Engineer: The ribosomal silencing factor RsfS presents a surface where greasy and aromatic side chains lie beside acidic ones. How can a nanobody cover the first without stranding the charges?

The target sequence is MNLTQQQRLVIDALEDVKAQDIKVFNTSHMTGLFDRVIIASGASNRQTRSLASSVANKAREHGLSIIAYEGEDSGEWVLVDLGDIVVHCMQPAIRQYYNLEEIWGGKPVRVKLLPQSTQPSLPSYSEDFNDGDFGDE

The starting nanobody is EVQLLESGGGLVQPGGSLRLSCAASGRPYGIYSMAWFRQAPGKERELVSEIKSDGSTNYADSVKGRFTISRDNSKNTLYLQMNSLKPEDTAVYYCNAKILSAGKEYDYWGQGTLVTVSS

Analyst: The structures and binding effects here are all computed, never measured. Numbering is sequential along each chain, including the nanobody.

Engineer: The first candidate is p.Leu100Trp + p.Gly103His, in CDR3. Binder Leu100 rests on target Trp77 and Tyr98, and Gly103's backbone hydrogen-bonds to that tyrosine. What do you predict for engagement?

Analyst: Probably weaker engagement. His103 reaches both target rings and hydrogen-bonds to Tyr98, but the new tryptophan misses target Trp77, and binder Tyr32 leaves target Ile103. The added bulk may displace the loops.

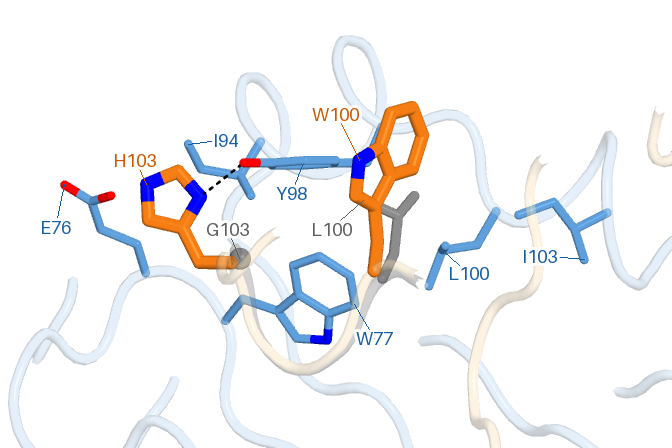
Changes p.Leu100Trp + p.Gly103His near target Trp77 and Tyr98, with old side chains gray, new ones orange and target residues blue. Each close-up shows one of several predicted models, with close polar atoms joined by dashes; only those that persist from model to model count as bonds in the text.

Engineer: Does p.Gly103Thr alone, at that backbone link to target Tyr98, bind more tightly?

Analyst: No, predicted binding is essentially unchanged. Threonine only grazes the target. Binder Ala102 gains contact with target Trp77 while Ser101 loses its hydrogen bond to target Glu70, perhaps an even trade.

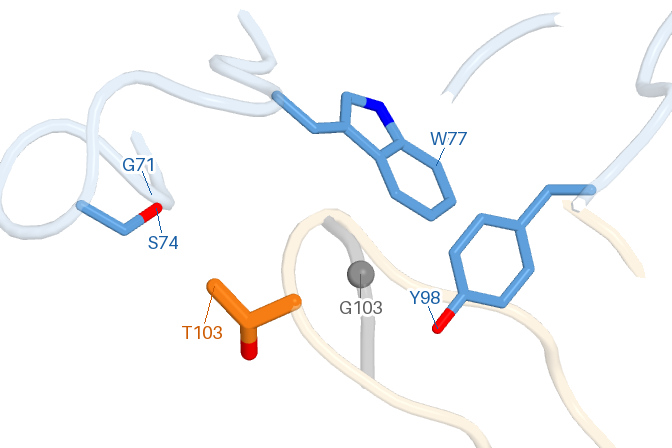
Change p.Gly103Thr near target Gly71, Ser74, Trp77 and Tyr98.

Engineer: Arg27 in CDR1 forms a salt bridge with target Asp81, hydrogen-bonds to the backbone of Leu33 and Gly83, and lies against Leu33 and Ile67. Binder Ala102 touches target Glu70. If built, would p.Arg27Ile + p.Ala102Tyr beat the baseline?

Analyst: Probably not; it would fall far short. No reliable pose emerges. Isoleucine cannot replace arginine's polar bonds, though the tyrosine may also hurt.

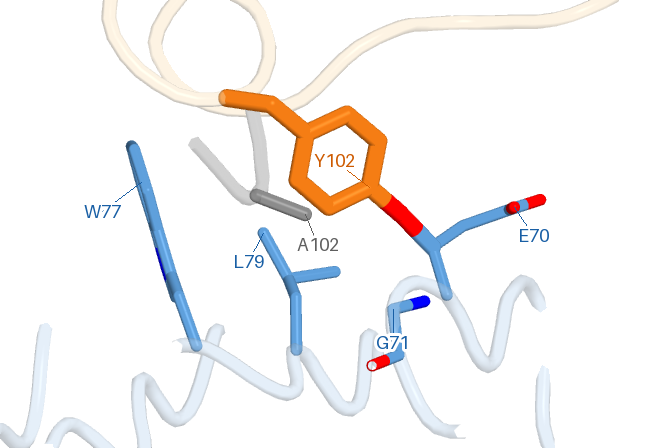
Change p.Ala102Tyr near target Glu70, Trp77 and Leu79.

Engineer: What consequence do you expect from p.Arg27Gly + p.Ala102Gly, at those same contacts?

Analyst: Probably much weaker engagement, again without a dependable pose. Neither change adds bulk, so lost contacts or looser loops are likelier causes than crowding.

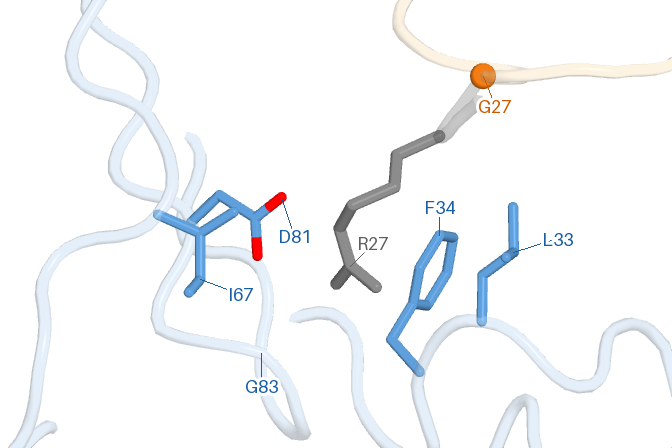
Change p.Arg27Gly near target Leu33, Ile67, Asp81 and Gly83.

Engineer: Binder Leu100 meets target Trp77 and Tyr98, and Ser101 hydrogen-bonds to target Glu70. Is p.Leu100Trp + p.Ser101Phe tighter?

Analyst: No; modelled binding is weaker. Tryptophan keeps both partners and adds the target's own Leu100 and Ile103. Phenylalanine covers target Glu70 and Leu79 but offers the acid no hydrogen bond, which may outweigh the extra packing.

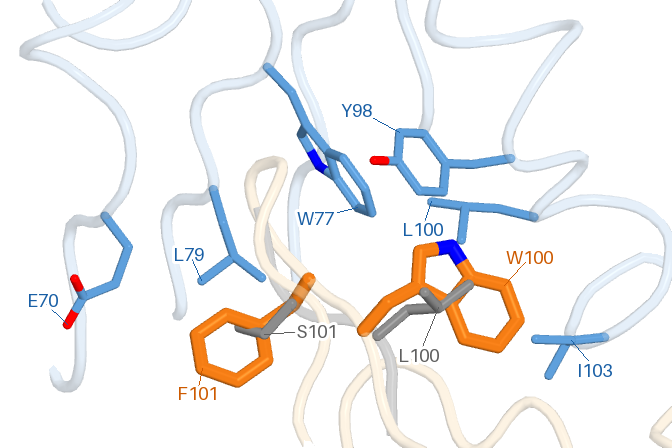
Changes p.Leu100Trp + p.Ser101Phe near target Glu70, Trp77, Leu79 and Tyr98.

Engineer: Would p.Arg27Met + p.Leu100Ile, replacing the partners of target Asp81 and Trp77, outdo the baseline?

Analyst: Probably not, by a wide margin, and its placement is uncertain. Methionine has length but no charge. Arg27 looks important, although it never changes alone in these candidates.

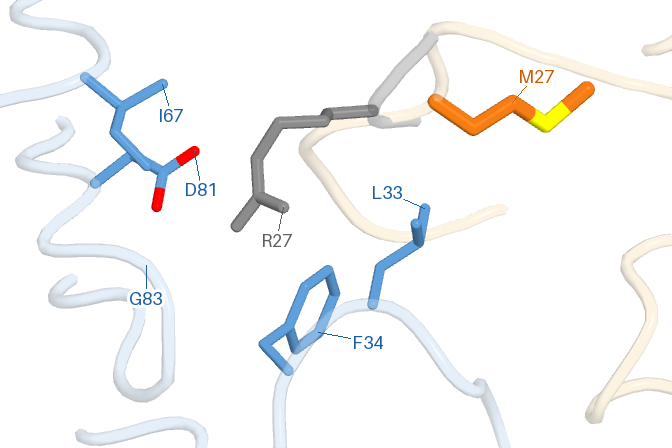
Change p.Arg27Met laid onto the earlier design's pose, near target Leu33, Ile67 and Asp81.

Engineer: Binder Gly30 in CDR1 only brushes target Ile103 and Trp104, while Ser101 bonds to target Glu70. Predict the effect of p.Gly30Ile + p.Ser101Arg.

Analyst: Probably stronger engagement, making this the baseline. Ile30 settles against target Trp77, Leu100 and Trp104, and Arg101 forms a salt bridge with Glu70. Both suit their surroundings, which plausibly offsets losing binder Tyr29's backbone bond to target Trp104 and Tyr32's contact with target Ile103.

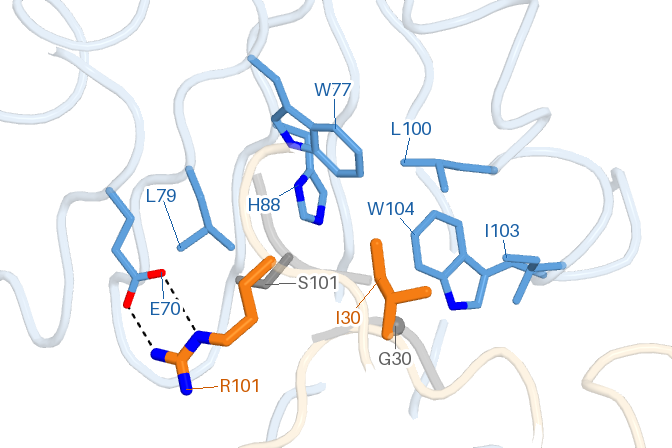
Changes p.Gly30Ile + p.Ser101Arg near target Glu70, Trp77, Leu100 and Trp104.

Engineer: Binder Tyr29 lies across target Leu79, Asp81 and Val86, hydrogen-bonding to the aspartate. Ser53 in CDR2 touches target Ile103. Does p.Tyr29Trp + p.Ser53Gly bind more tightly?

Analyst: No; predicted binding is far weaker. Tryptophan adds target Ala68 but loses the hydrogen bond, and Gly53 makes no lasting contact. Either loss could contribute.

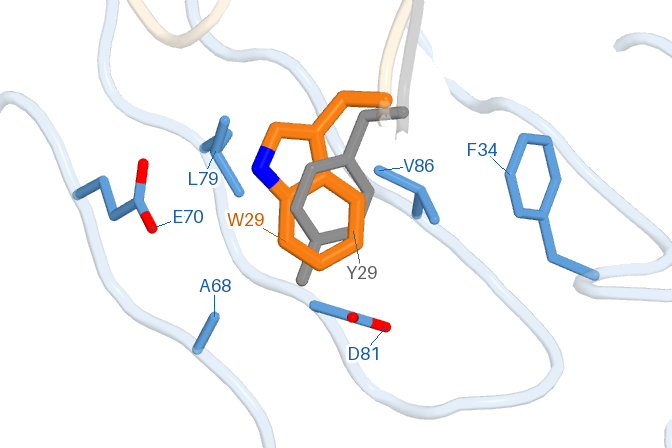
Change p.Tyr29Trp near target Ala68, Leu79, Asp81 and Val86.

Engineer: Binder Ile30 sits among target Trp77, Leu100 and Trp104, and Ala102 touches target Glu70. Would p.Ile30Gly + p.Ala102Val come out ahead?

Analyst: Probably not; they'd be even. Glycine gives up that packing, and binder Arg101 loses its salt bridge. Valine adds target Trp77 and Leu79, while binder Tyr32 and Ser53 gain hydrogen bonds to the target backbone, perhaps compensating.

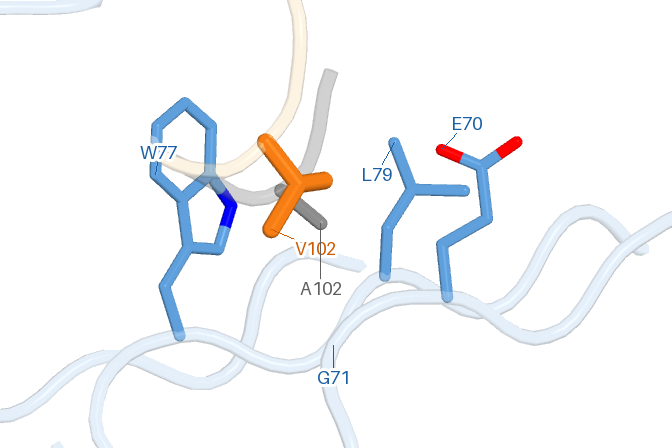
Change p.Ala102Val near target Glu70, Trp77 and Leu79.

Engineer: What do you predict for p.Tyr29Trp alone, replacing the ring on target Leu79, Asp81 and Val86?

Analyst: Probably far weaker engagement, with no trustworthy pose. This change suffices without the one at binder Ser53. The larger ring presumably fits tyrosine's space poorly.

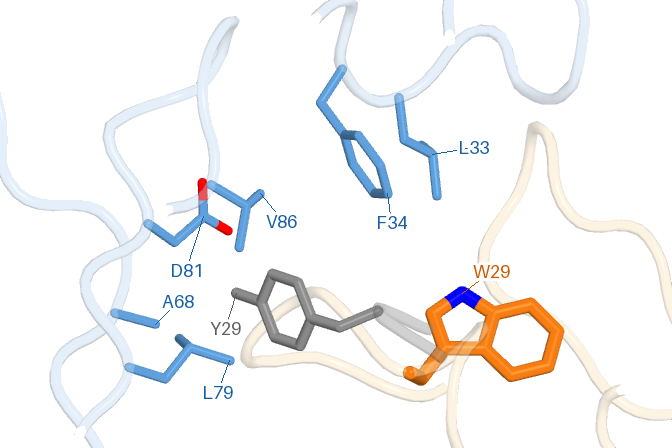
Change p.Tyr29Trp near target Leu79, Asp81 and Val86.

Engineer: Binder Ile30 contacts target Trp77, Leu100 and Trp104, while Gly103 now just skims target Trp77 and Tyr98. Is p.Ile30Gly + p.Gly103Ala tighter?

Analyst: No; computed binding is weaker. Ala103 touches target Trp77 and bonds through its backbone to Tyr98, and binder Tyr29 regains its bond to target Trp104. These apparently cannot repay the lost isoleucine packing.

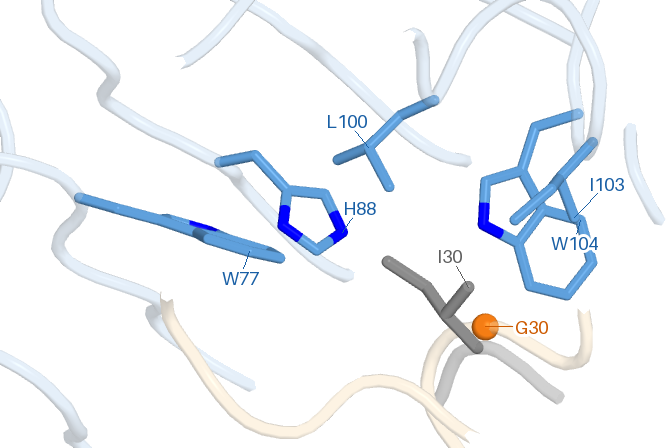
Change p.Ile30Gly near target Trp77, Leu100, Ile103 and Trp104.

Engineer: Would p.Tyr29Glu, replacing the hydrogen-bond donor to target Asp81, beat the baseline?

Analyst: Probably not; it would fall short. Glutamate still touches target Leu79 and Val86, but puts its negative charge beside Asp81. Repulsion likely outweighs the packing gained by binder Ile30 and Ala102.

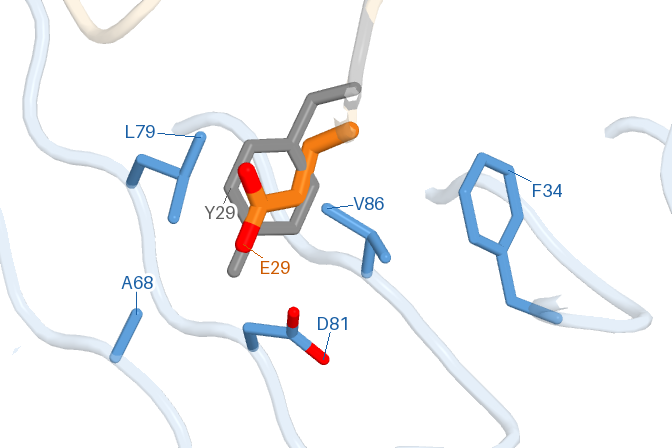
Change p.Tyr29Glu near target Leu79, Asp81 and Val86.

Engineer: Predict engagement for p.Tyr29Asp + p.Ala102Asn, where the old residues face target Asp81 and Glu70, respectively.

Analyst: Probably much weaker, with no convincing pose. Aspartate could bring the same repulsion with less surface for packing, but asparagine's share is unknown.

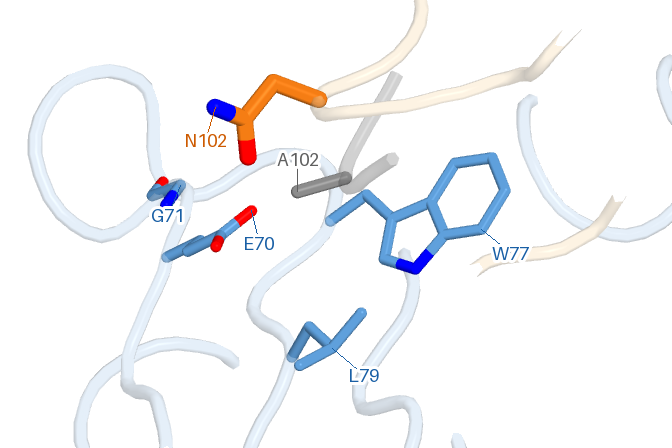
Change p.Ala102Asn laid onto the earlier design's pose, near target Glu70, Trp77 and Leu79.

Engineer: Binder Ala102 touches only target Glu70. Does p.Ala102Leu bind more tightly?

Analyst: Yes, it is predicted to, and it becomes the baseline. Leucine keeps Glu70 and reaches target Trp77, likely burying more nonpolar surface. Binder Tyr32 returns to target Ile103, and framework Asn73 gains hydrogen bonds to the target backbone at His29 and Gly32, so the benefit may extend beyond the loop.

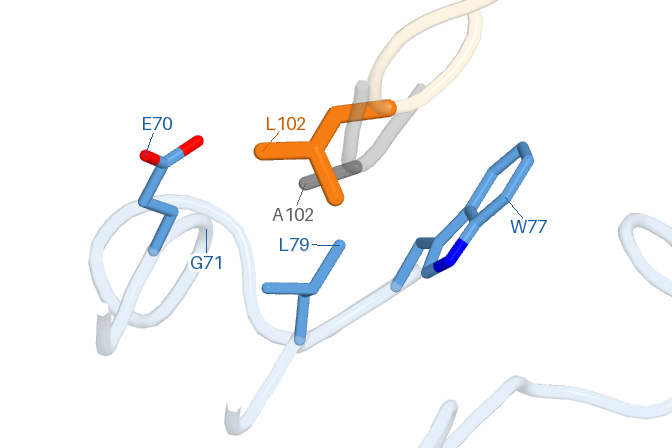
Change p.Ala102Leu near target Glu70, Trp77 and Leu79.

Engineer: Binder Tyr32 leans on target Ile103, and Leu102 on target Glu70 and Trp77. If built, would p.Tyr32Leu + p.Leu102Val do better?

Analyst: Probably not; they'd be level. Leu32 hardly reaches target Ile103, while valine keeps both partners and adds target Leu79. Either branched side chain seems workable at binder position 102.

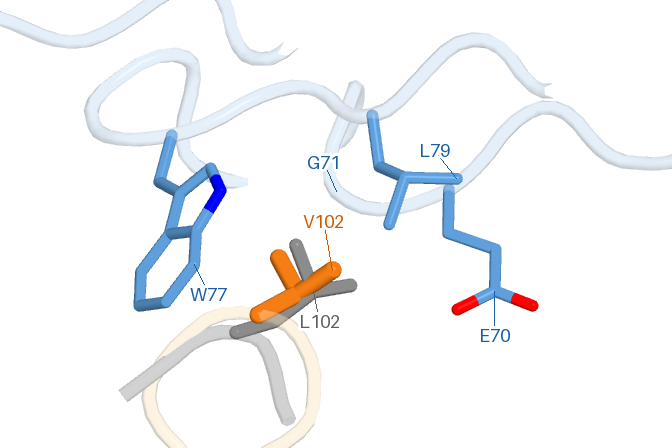
Change p.Leu102Val near target Glu70, Trp77 and Leu79.

Engineer: Neither Ile31 in CDR1 nor Tyr106 in CDR3 steadily touches the target. What do you expect from p.Ile31Val + p.Tyr106Asp?

Analyst: Probably stronger engagement, so both carry forward. Neither new residue makes steady contact either, leaving the gain unexplained by the interface. An effect on loop shape is only a guess.

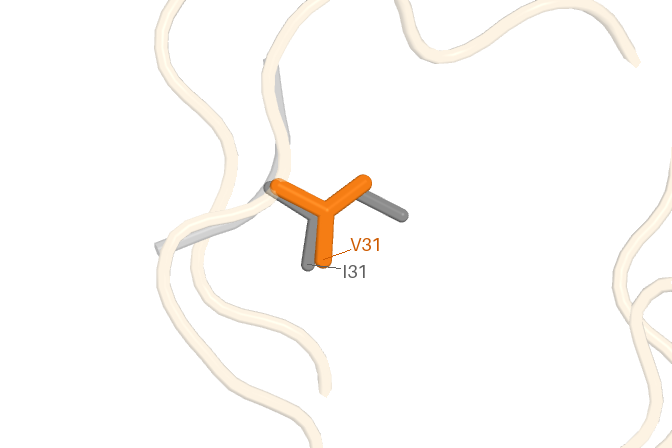
Change p.Ile31Val, with no target residue close enough to draw.

Engineer: Binder Tyr29 holds target Leu79, Asp81 and Val86, and Ser53 now grazes target Met30 and Ile103. Is p.Tyr29Trp + p.Ser53Asp tighter?

Analyst: No; modelled binding is far weaker. Asp53 has no stable contact. Tryptophan adds target Ala68 and Glu70 and even keeps the hydrogen bond to Asp81, so losing that bond cannot explain all its setbacks. Poor shape fit remains plausible.

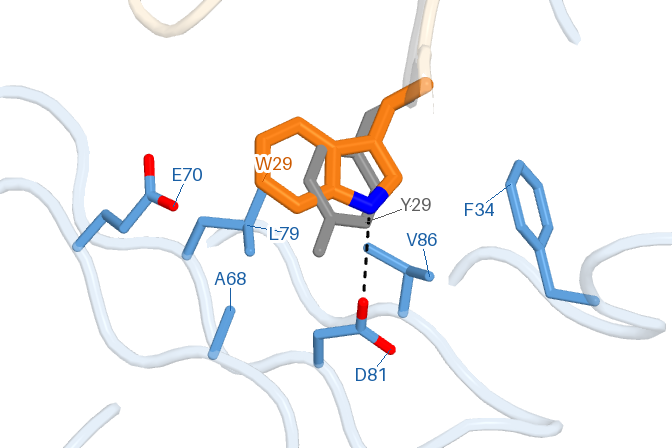
Change p.Tyr29Trp near target Ala68, Glu70, Leu79, Asp81 and Val86.

Engineer: Which design is best overall?

Analyst: The one carrying p.Gly30Ile + p.Ile31Val + p.Ser101Arg + p.Ala102Leu + p.Tyr106Asp. It is predicted to bind far better than the start, with a confidently modelled interface.

Its sequence is EVQLLESGGGLVQPGGSLRLSCAASGRPYIVYSMAWFRQAPGKERELVSEIKSDGSTNYADSVKGRFTISRDNSKNTLYLQMNSLKPEDTAVYYCNAKILRLGKEDDYWGQGTLVTVSS

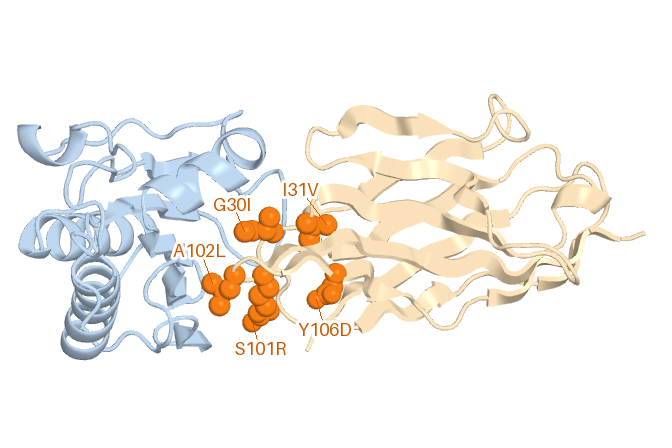
The whole final complex, with the target pale blue, the binder pale orange and side chains that differ from the start as orange spheres.

Engineer: What does this target want from a binder?

Analyst: The predictions favor complementary partners for its acids: binder Arg27 and Tyr29 at target Asp81, and Arg101 at target Glu70, though that last bridge's separate value is unproven. They favor medium-sized aliphatic side chains around target Trp77, from binder Ile30, Leu100 and Leu102, with valine apparently acceptable at 102. Binder Gly103's backbone holds target Tyr98, while framework Asn73 and Asn76 hydrogen-bond to the target loop from His29 to Gly32.

They disfavor tryptophan or an acid at binder position 29 and, judging only from paired changes, replacing Arg27 or putting tryptophan at 100. Matching shape and charge appears to matter more than touching extra target residues.